Interface mutations in a minibinder against an archaeal GTP-binding protein

The surface that the binder covers on its target, a GTP-binding protein from Archaea, is assembled from helices, strands and the loops between them, and it mixes aromatic and aliphatic side chains with charged ones. All structures and binding outcomes described here come from computation, not measurement.

The target sequence is: MKMKVCLVGEAAVGKTSLIRRFVLDDFDDKYIQTLGTKVSKKEILTQATDGTGELRIDMTIWDIMGQKGFRELLKEAYFYGAKGILAVCDVTRKRTLDDLDDWIEGVYSVTGRIPIEFLANKVDLEKPELGEEELIQAARAYDSSFHFTSAKSGVNVELAFQSLGERIVKERYARKVVPEE

The starting binder, 70 residues long, is: NKDEELFKEIEKYIKKKLPEISQEFLDKMKKKAMKKGGKDVLIAYIILLLSADPYDKKEIKELIKKVEKR

This is the structural model for those sequences.
Amino acid sequence: MKMKVCLVGEAAVGKTSLIRRFVLDDFDDKYIQTLGTKVSKKEILTQATDGTGELRIDMTIWDIMGQKGFRELLKEAYFYGAKGILAVCDVTRKRTLDDLDDWIEGVYSVTGRIPIEFLANKVDLEKPELGEEELIQAARAYDSSFHFTSAKSGVNVELAFQSLGERIVKERYARKVVPEE
Amino acid sequence: NKDEELFKEIEKYIKKKLPEISQEFLDKMKKKAMKKGGKDVLIAYIILLLSADPYDKKEIKELIKKVEKR
């Protein structure tokens, strides 16, 4: 099963470091400046919802390069076919959580409503401005969940990506009740 | 004109790789990207092809070379 997910958030929230902790294959880095996005791939293994054993998910992770690198006029192409959103903020900077609304609504304008996982990153740093209460409120507004992550220590990084992949699979199986002829 | 013929050829290939994509979506995206010129249209096409199959790098690399010449 193949799925595209978009990794969104302000520059310097640690998106690239999160990808590096999780993935094996990257698109050639020299083309990032031309395209304004980095695409990475990771295979995720989960349990099939029908009890037939393991399900293989080929997740492509679309890192939308920076506020200044984003080509707003191309957002339809960037977000086309996305099945989920990884929305990343920095726990040391409250504004990075507030900024996610614009990113999420941008994706929704192309895809409609799709699953979101909030990643509250940089929990390894001192003096957090964001805690559980702020993340609960933000996630609840989108009927979503959150994870406190650290790309440095690896805390919850794989869990966050795994959780999104599993939710997308669950939604797709719910839609595939009976194929119609 | 030359660019429109190229765009039509690339769009046929996109529809082959993304059979559910509508012409209305392509036209809307192309109209927006064309405000910056044909280079941004090519970039949008490359991004759509990556959405279909990021592992099919050979054809995507040829299109990236065309963007870099502009």

In the starting model, the binder's second helix lays Phe25, Met29, Lys32 and Lys36 along the target stretch from Leu73 to Tyr80, and binder Leu18 and Ile21, in the preceding loop, also meet Tyr80. The third helix sets Ile47 against target Trp62, Ala77 and Tyr78, while the fourth reaches target Phe27 and Tyr31. Each candidate is made from, and compared with, the best design so far, termed the incumbent.

As a result of A33T+L50I, predicted affinity holds. Binder residue 33, in the second helix, only grazes target Leu73 and Leu74 as either alanine or threonine. In the third helix, Ile50 rests on target Phe27 and Trp62 as the leucine does, suggesting that these rings accept more than one aliphatic shape. The starting design remains the incumbent.

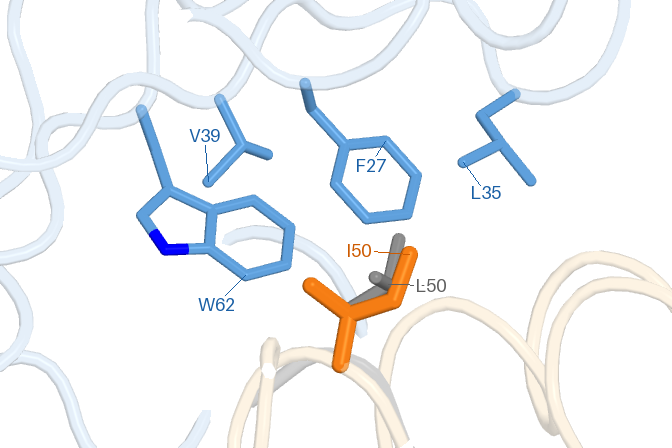
L50I is shown with the old side chain in gray, the new one in orange, and target Phe27, Leu35, Val39 and Trp62 in blue. Only one of the repeated predictions is pictured each time, with dashes for its possible hydrogen bonds; the text counts only contacts that most of the models share.

The K32R mutation severely compromises predicted affinity for the target. Binder Lys32 lies against target Glu76 and forms a salt bridge with it, whereas the arginine variant cannot be placed reliably. Since arginine keeps the positive charge, the contacts do not explain the loss. The candidate is dropped.

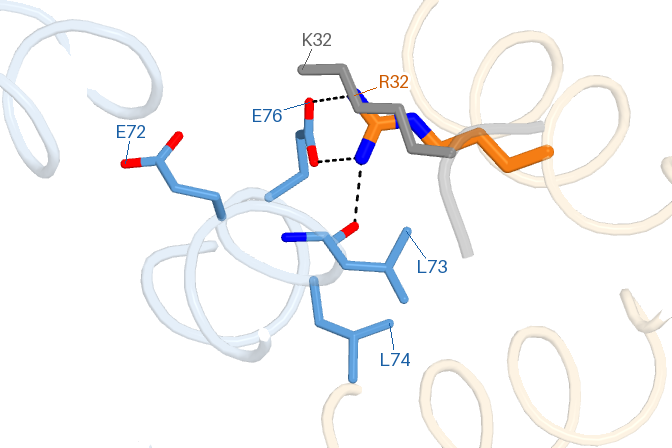
K32R is shown beside target Glu72, Leu73, Leu74 and Glu76.

Summed up in a word, the predicted effect of I43Q is neutral. Binder Ile43, in the third helix, leans on target Leu35; glutamine keeps that contact and adds a hydrogen bond to target Tyr31. The new bond may merely repay the cost of taking an amide out of water, and the incumbent stands.

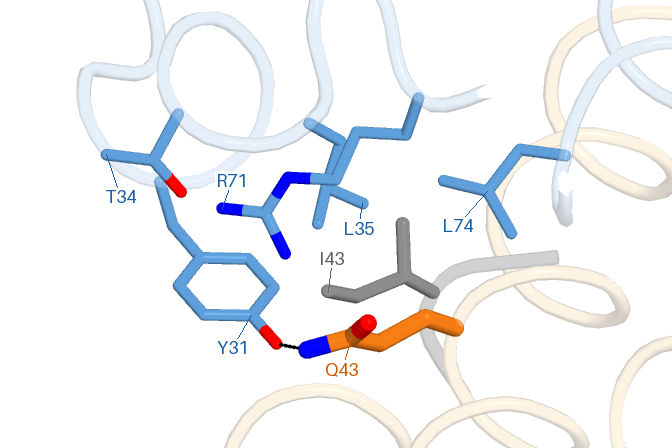
I43Q is shown with target Tyr31, Thr34, Leu35, Arg71 and Leu74.

After Y55F, the binder is predicted to hold the target more tightly than the incumbent does. In the loop between the binder's third and fourth helices, Tyr55 contacts target Lys41, whereas Phe55 lies against target Phe27. Without its hydroxyl, the ring plausibly settles more readily beside a nonpolar aromatic partner. This candidate becomes the incumbent.

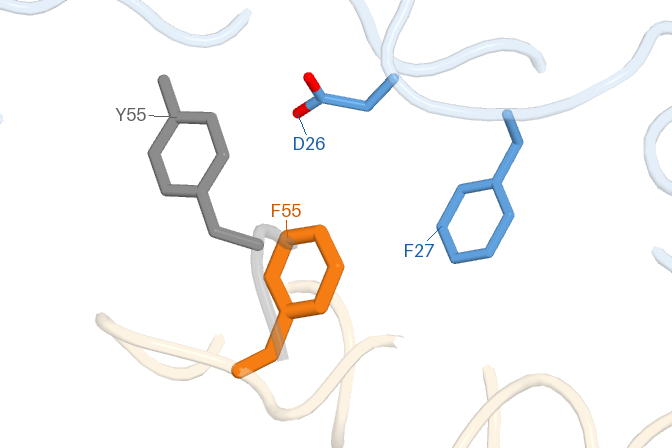
Y55F is shown near target Asp26 and Phe27, with the old binder superimposed on the new pose.

K65E likely makes a poorer binder than the incumbent, according to the prediction. Binder Lys65, in the fourth helix, has no persistent target contact, and glutamate only brushes target Tyr31. These contacts explain little, although a charge reversal could act at longer range or within the binder itself. Lys65 stays.

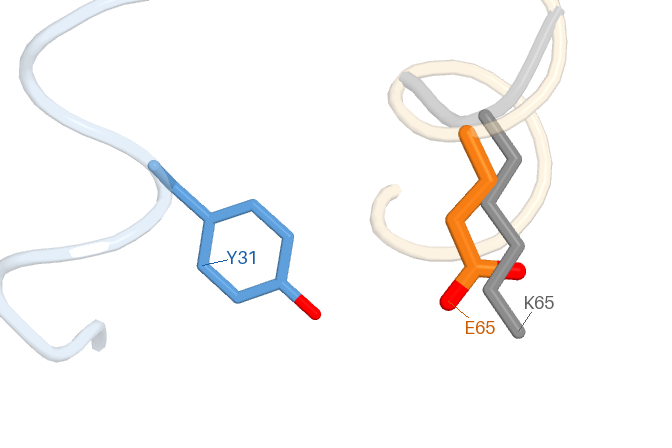
K65E is shown beside target Tyr31.

As a result of I21S+A44V, computed affinity decreases sharply. In the incumbent, binder Ile21 covers target Tyr80, and Ala44 in the third helix lightly touches target Leu74 and Ala77. The variant has no dependable bound arrangement. Serine may give up useful nonpolar contact, or valine may crowd the interface, but the two effects cannot be separated. Neither mutation is kept.

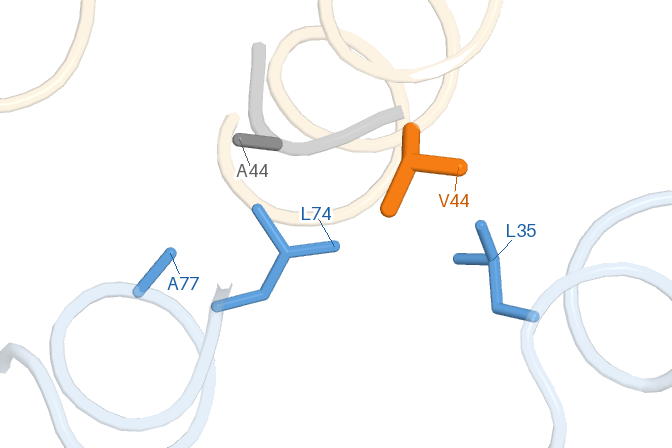
A44V is shown with target Leu35, Leu74 and Ala77.

The S51D mutation compromises modelled affinity for the target. Binder Ser51, in the third helix, forms a hydrogen bond with target Lys4. Aspartate could in principle pair with that lysine, but it sits against target Trp62 instead, and binder Lys32 loses a hydrogen bond to the backbone of target Glu72. Trading a satisfied polar contact for a charge beside a ring is probably costly, and serine is retained.

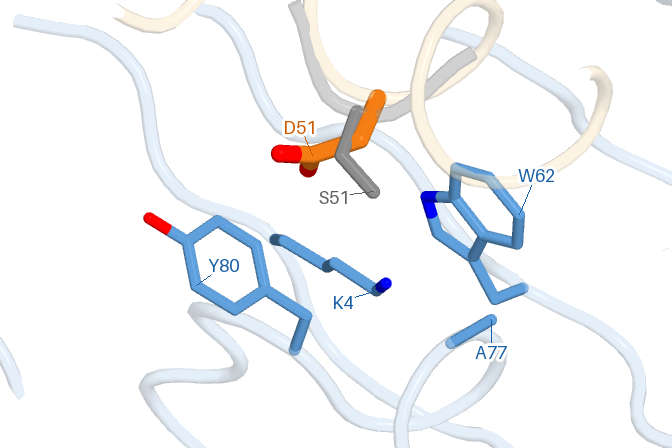
S51D is shown among target Lys4, Trp62, Ala77 and Tyr80.

In a word, the prediction for M29Y is worse. Binder Met29 fits against target Glu76 and Ala77. Tyrosine keeps the Glu76 contact and gains a hydrogen bond to the backbone of target Leu73, but leaves Ala77. Elsewhere, binder Lys57 gains a bond to the backbone of target Asp26, while binder Lys32 loses its bond to that of Glu72. A flexible methionine may follow this helical surface better than a rigid ring, and the incumbent is unchanged.

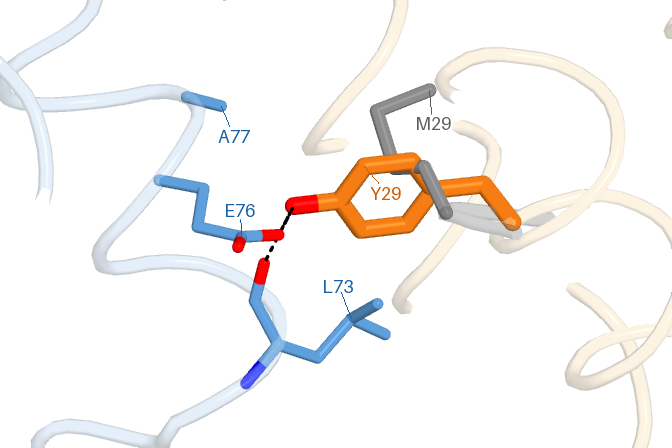
M29Y is shown with target Leu73, Glu76 and Ala77, the old binder overlaid on the new pose.

After I21Q+L48I, the binder is expected to hold the target far more loosely than the incumbent does. Binder Ile21 and the third helix's Leu48 both contact target Tyr80, with Leu48 also reaching target Ala77. No trustworthy placement emerges for the variant. Altering two partners of one ring may disrupt that patch, though neither mutation can be blamed individually, and both are discarded.

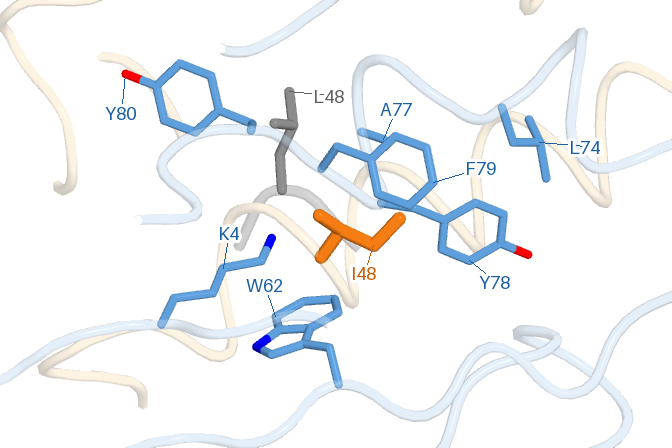
L48I is shown near target Trp62, Ala77, Tyr78 and Tyr80, with the variant superimposed on the earlier design's pose.

I47R yields what is predicted to be a far poorer binder than the incumbent. Binder Ile47 occupies the largely nonpolar site formed by target Trp62, Ala77 and Tyr78, and with arginine the model finds no convincing complex. A long, charged side chain is presumably hard to bury there. Isoleucine stays.

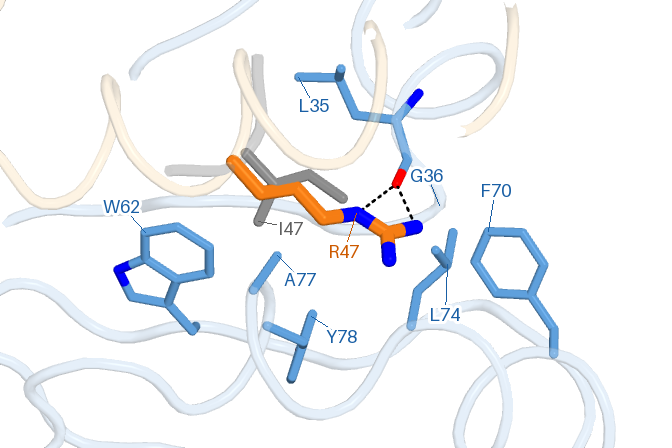
I47R is shown among target Leu35, Trp62, Phe70, Leu74, Ala77 and Tyr78.

As a result of I21W+I64F, predicted affinity falls steeply. Binder Ile21 meets target Tyr80, while Ile64 in the fourth helix meets target Tyr31 and Thr34. With both enlarged to aromatics, the binder's position is too uncertain for new contacts to be read. Crowding at either site is possible, and the pair is set aside.

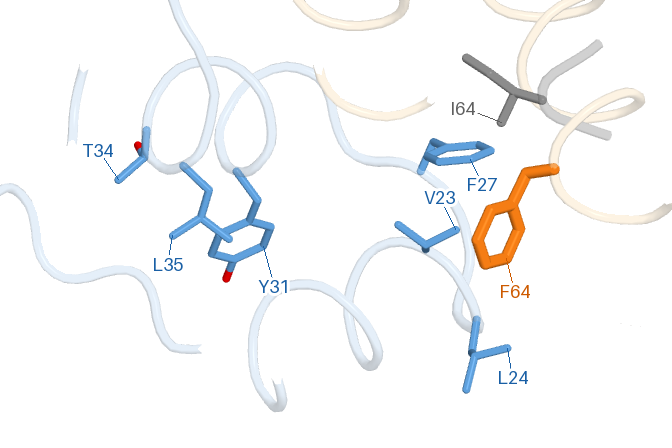
I64F is shown with target Phe27, Tyr31, Thr34 and Leu35.

The I21W mutation alone greatly compromises predicted affinity. Tryptophan still touches target Tyr80, but binder Leu18 loses that ring, and binder Met29 and Lys32 lose contacts with target Glu76 and Glu72, respectively. The bulky indole appears to unsettle both the loop and the second helix. It is not kept, and since it could account for the preceding loss by itself, the effect of I64F remains unknown.

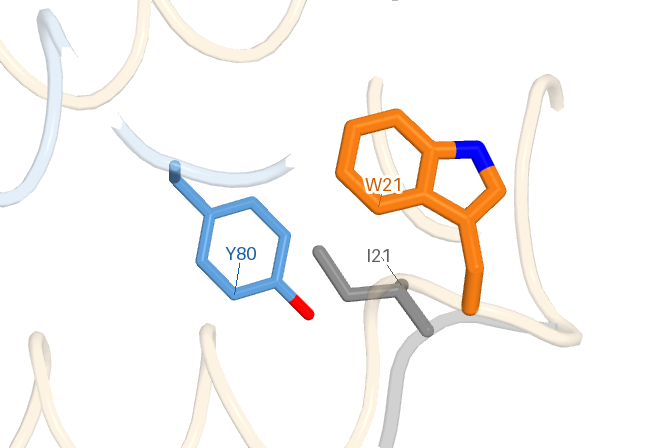
I21W is shown beside target Tyr80, with the old binder overlaid on the new pose.

The one-word verdict on D40S, as computed, is better. Binder Asp40, in the third helix, makes only glancing contact with target Phe70 and Leu74; serine skims the same residues and also target Leu73. So small a change in contacts hardly explains the gain, which may come from removing a charge beside nonpolar side chains. The new incumbent carries D40S+Y55F.

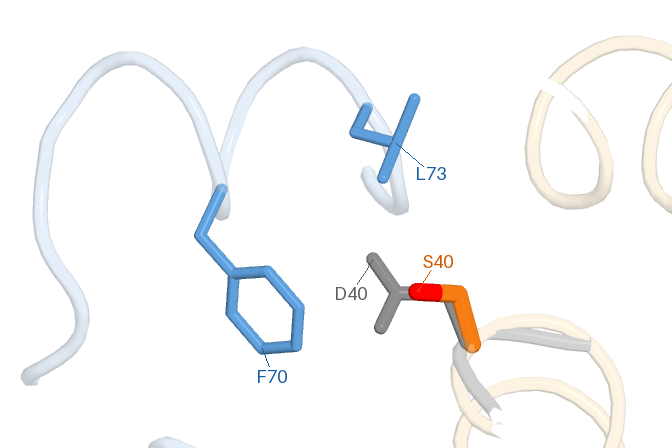
D40S is shown near target Phe70 and Leu73.

After K57R, the modelled binder holds the target about as tightly as the incumbent does. Binder Lys57, in the fourth helix, lies along target Phe27. Arginine does likewise and adds a hydrogen bond to the backbone of target Asp26, which may be worth little in competition with water. Lysine is retained.

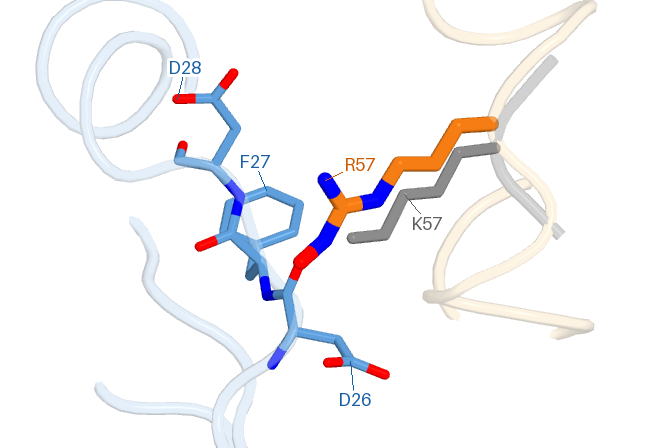
K57R is shown with target Asp26, Phe27 and Asp28.

K32R+L50M gives what is expected to be a better binder than the incumbent. Binder Arg32 gives up the lysine's bonds to target Glu72 but keeps the salt bridge to Glu76, and it lies along target Leu73, Lys75 and Glu76, still close to the like charge of Lys75. Binder Met50 preserves the leucine's contacts with target Phe27 and Trp62 and also reaches Leu35. Elsewhere, binder Asp53 and Lys57 gain salt bridges to target Lys2 and Asp26, respectively, while binder Ile43 loses its contacts with target Leu35, Phe70 and Leu74. Methionine's reach may help, but it is not tested alone. Because K32R by itself fares so poorly in the starting design, its effect seems to depend on L50M, the earlier accepted mutations, or both. The pair is carried forward.

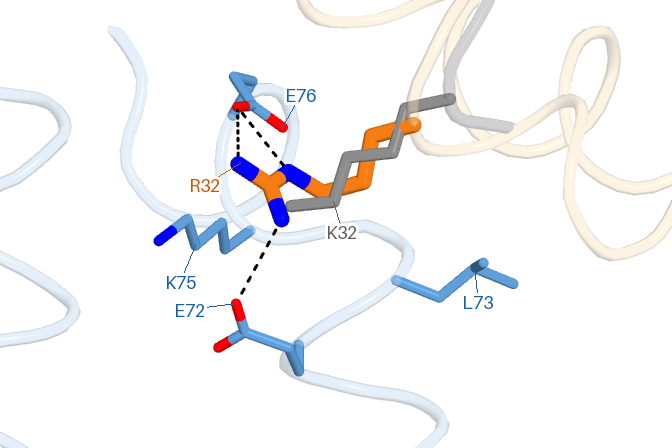
K32R is shown with target Glu72, Leu73, Lys75 and Glu76.

The best design overall is thus K32R+D40S+L50M+Y55F, which has a confidently modelled interface and is predicted to bind far better than the starting design.

Its sequence is: NKDEELFKEIEKYIKKKLPEISQEFLDKMKKRAMKKGGKSVLIAYIILLMSADPFDKKEIKELIKKVEKR

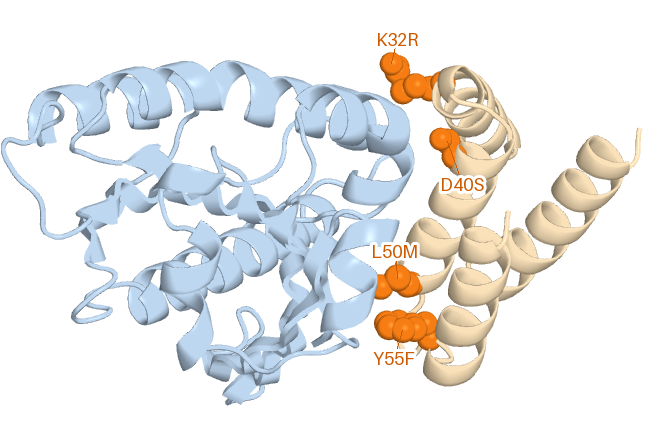
The whole final complex is shown with the target in pale blue, the binder in pale orange, and side chains that differ from the start as orange spheres.

Against this target, the predictions favor well-fitted nonpolar side chains on the aromatic patches. Binder Ile47 serves target Trp62 and Tyr78, while Leu18, Ile21, Phe25 and Leu48 gather around target Tyr80. Target Phe27 is best met by phenylalanine at binder position 55, alongside Ile64 and a nonpolar residue at 50. The predictions also favor flexible methionine at 29 and small, uncharged serines at 40 and 51, the latter bonded to target Lys4. A positive side chain at 32 pairs with target Glu76, though arginine is supported only in the company of the other accepted mutations.

The predictions disfavor arginine at binder position 47, acidic residues at 40, 51 and 65, tryptophan at 21 and tyrosine at 29. Polar replacements at 21 are also suspect, although they appear only in pairs. An added hydrogen bond, as at 29, 43 or 57, does not by itself raise predicted affinity; the models more consistently favor preserving the nonpolar fit and keeping unpartnered charge away from it.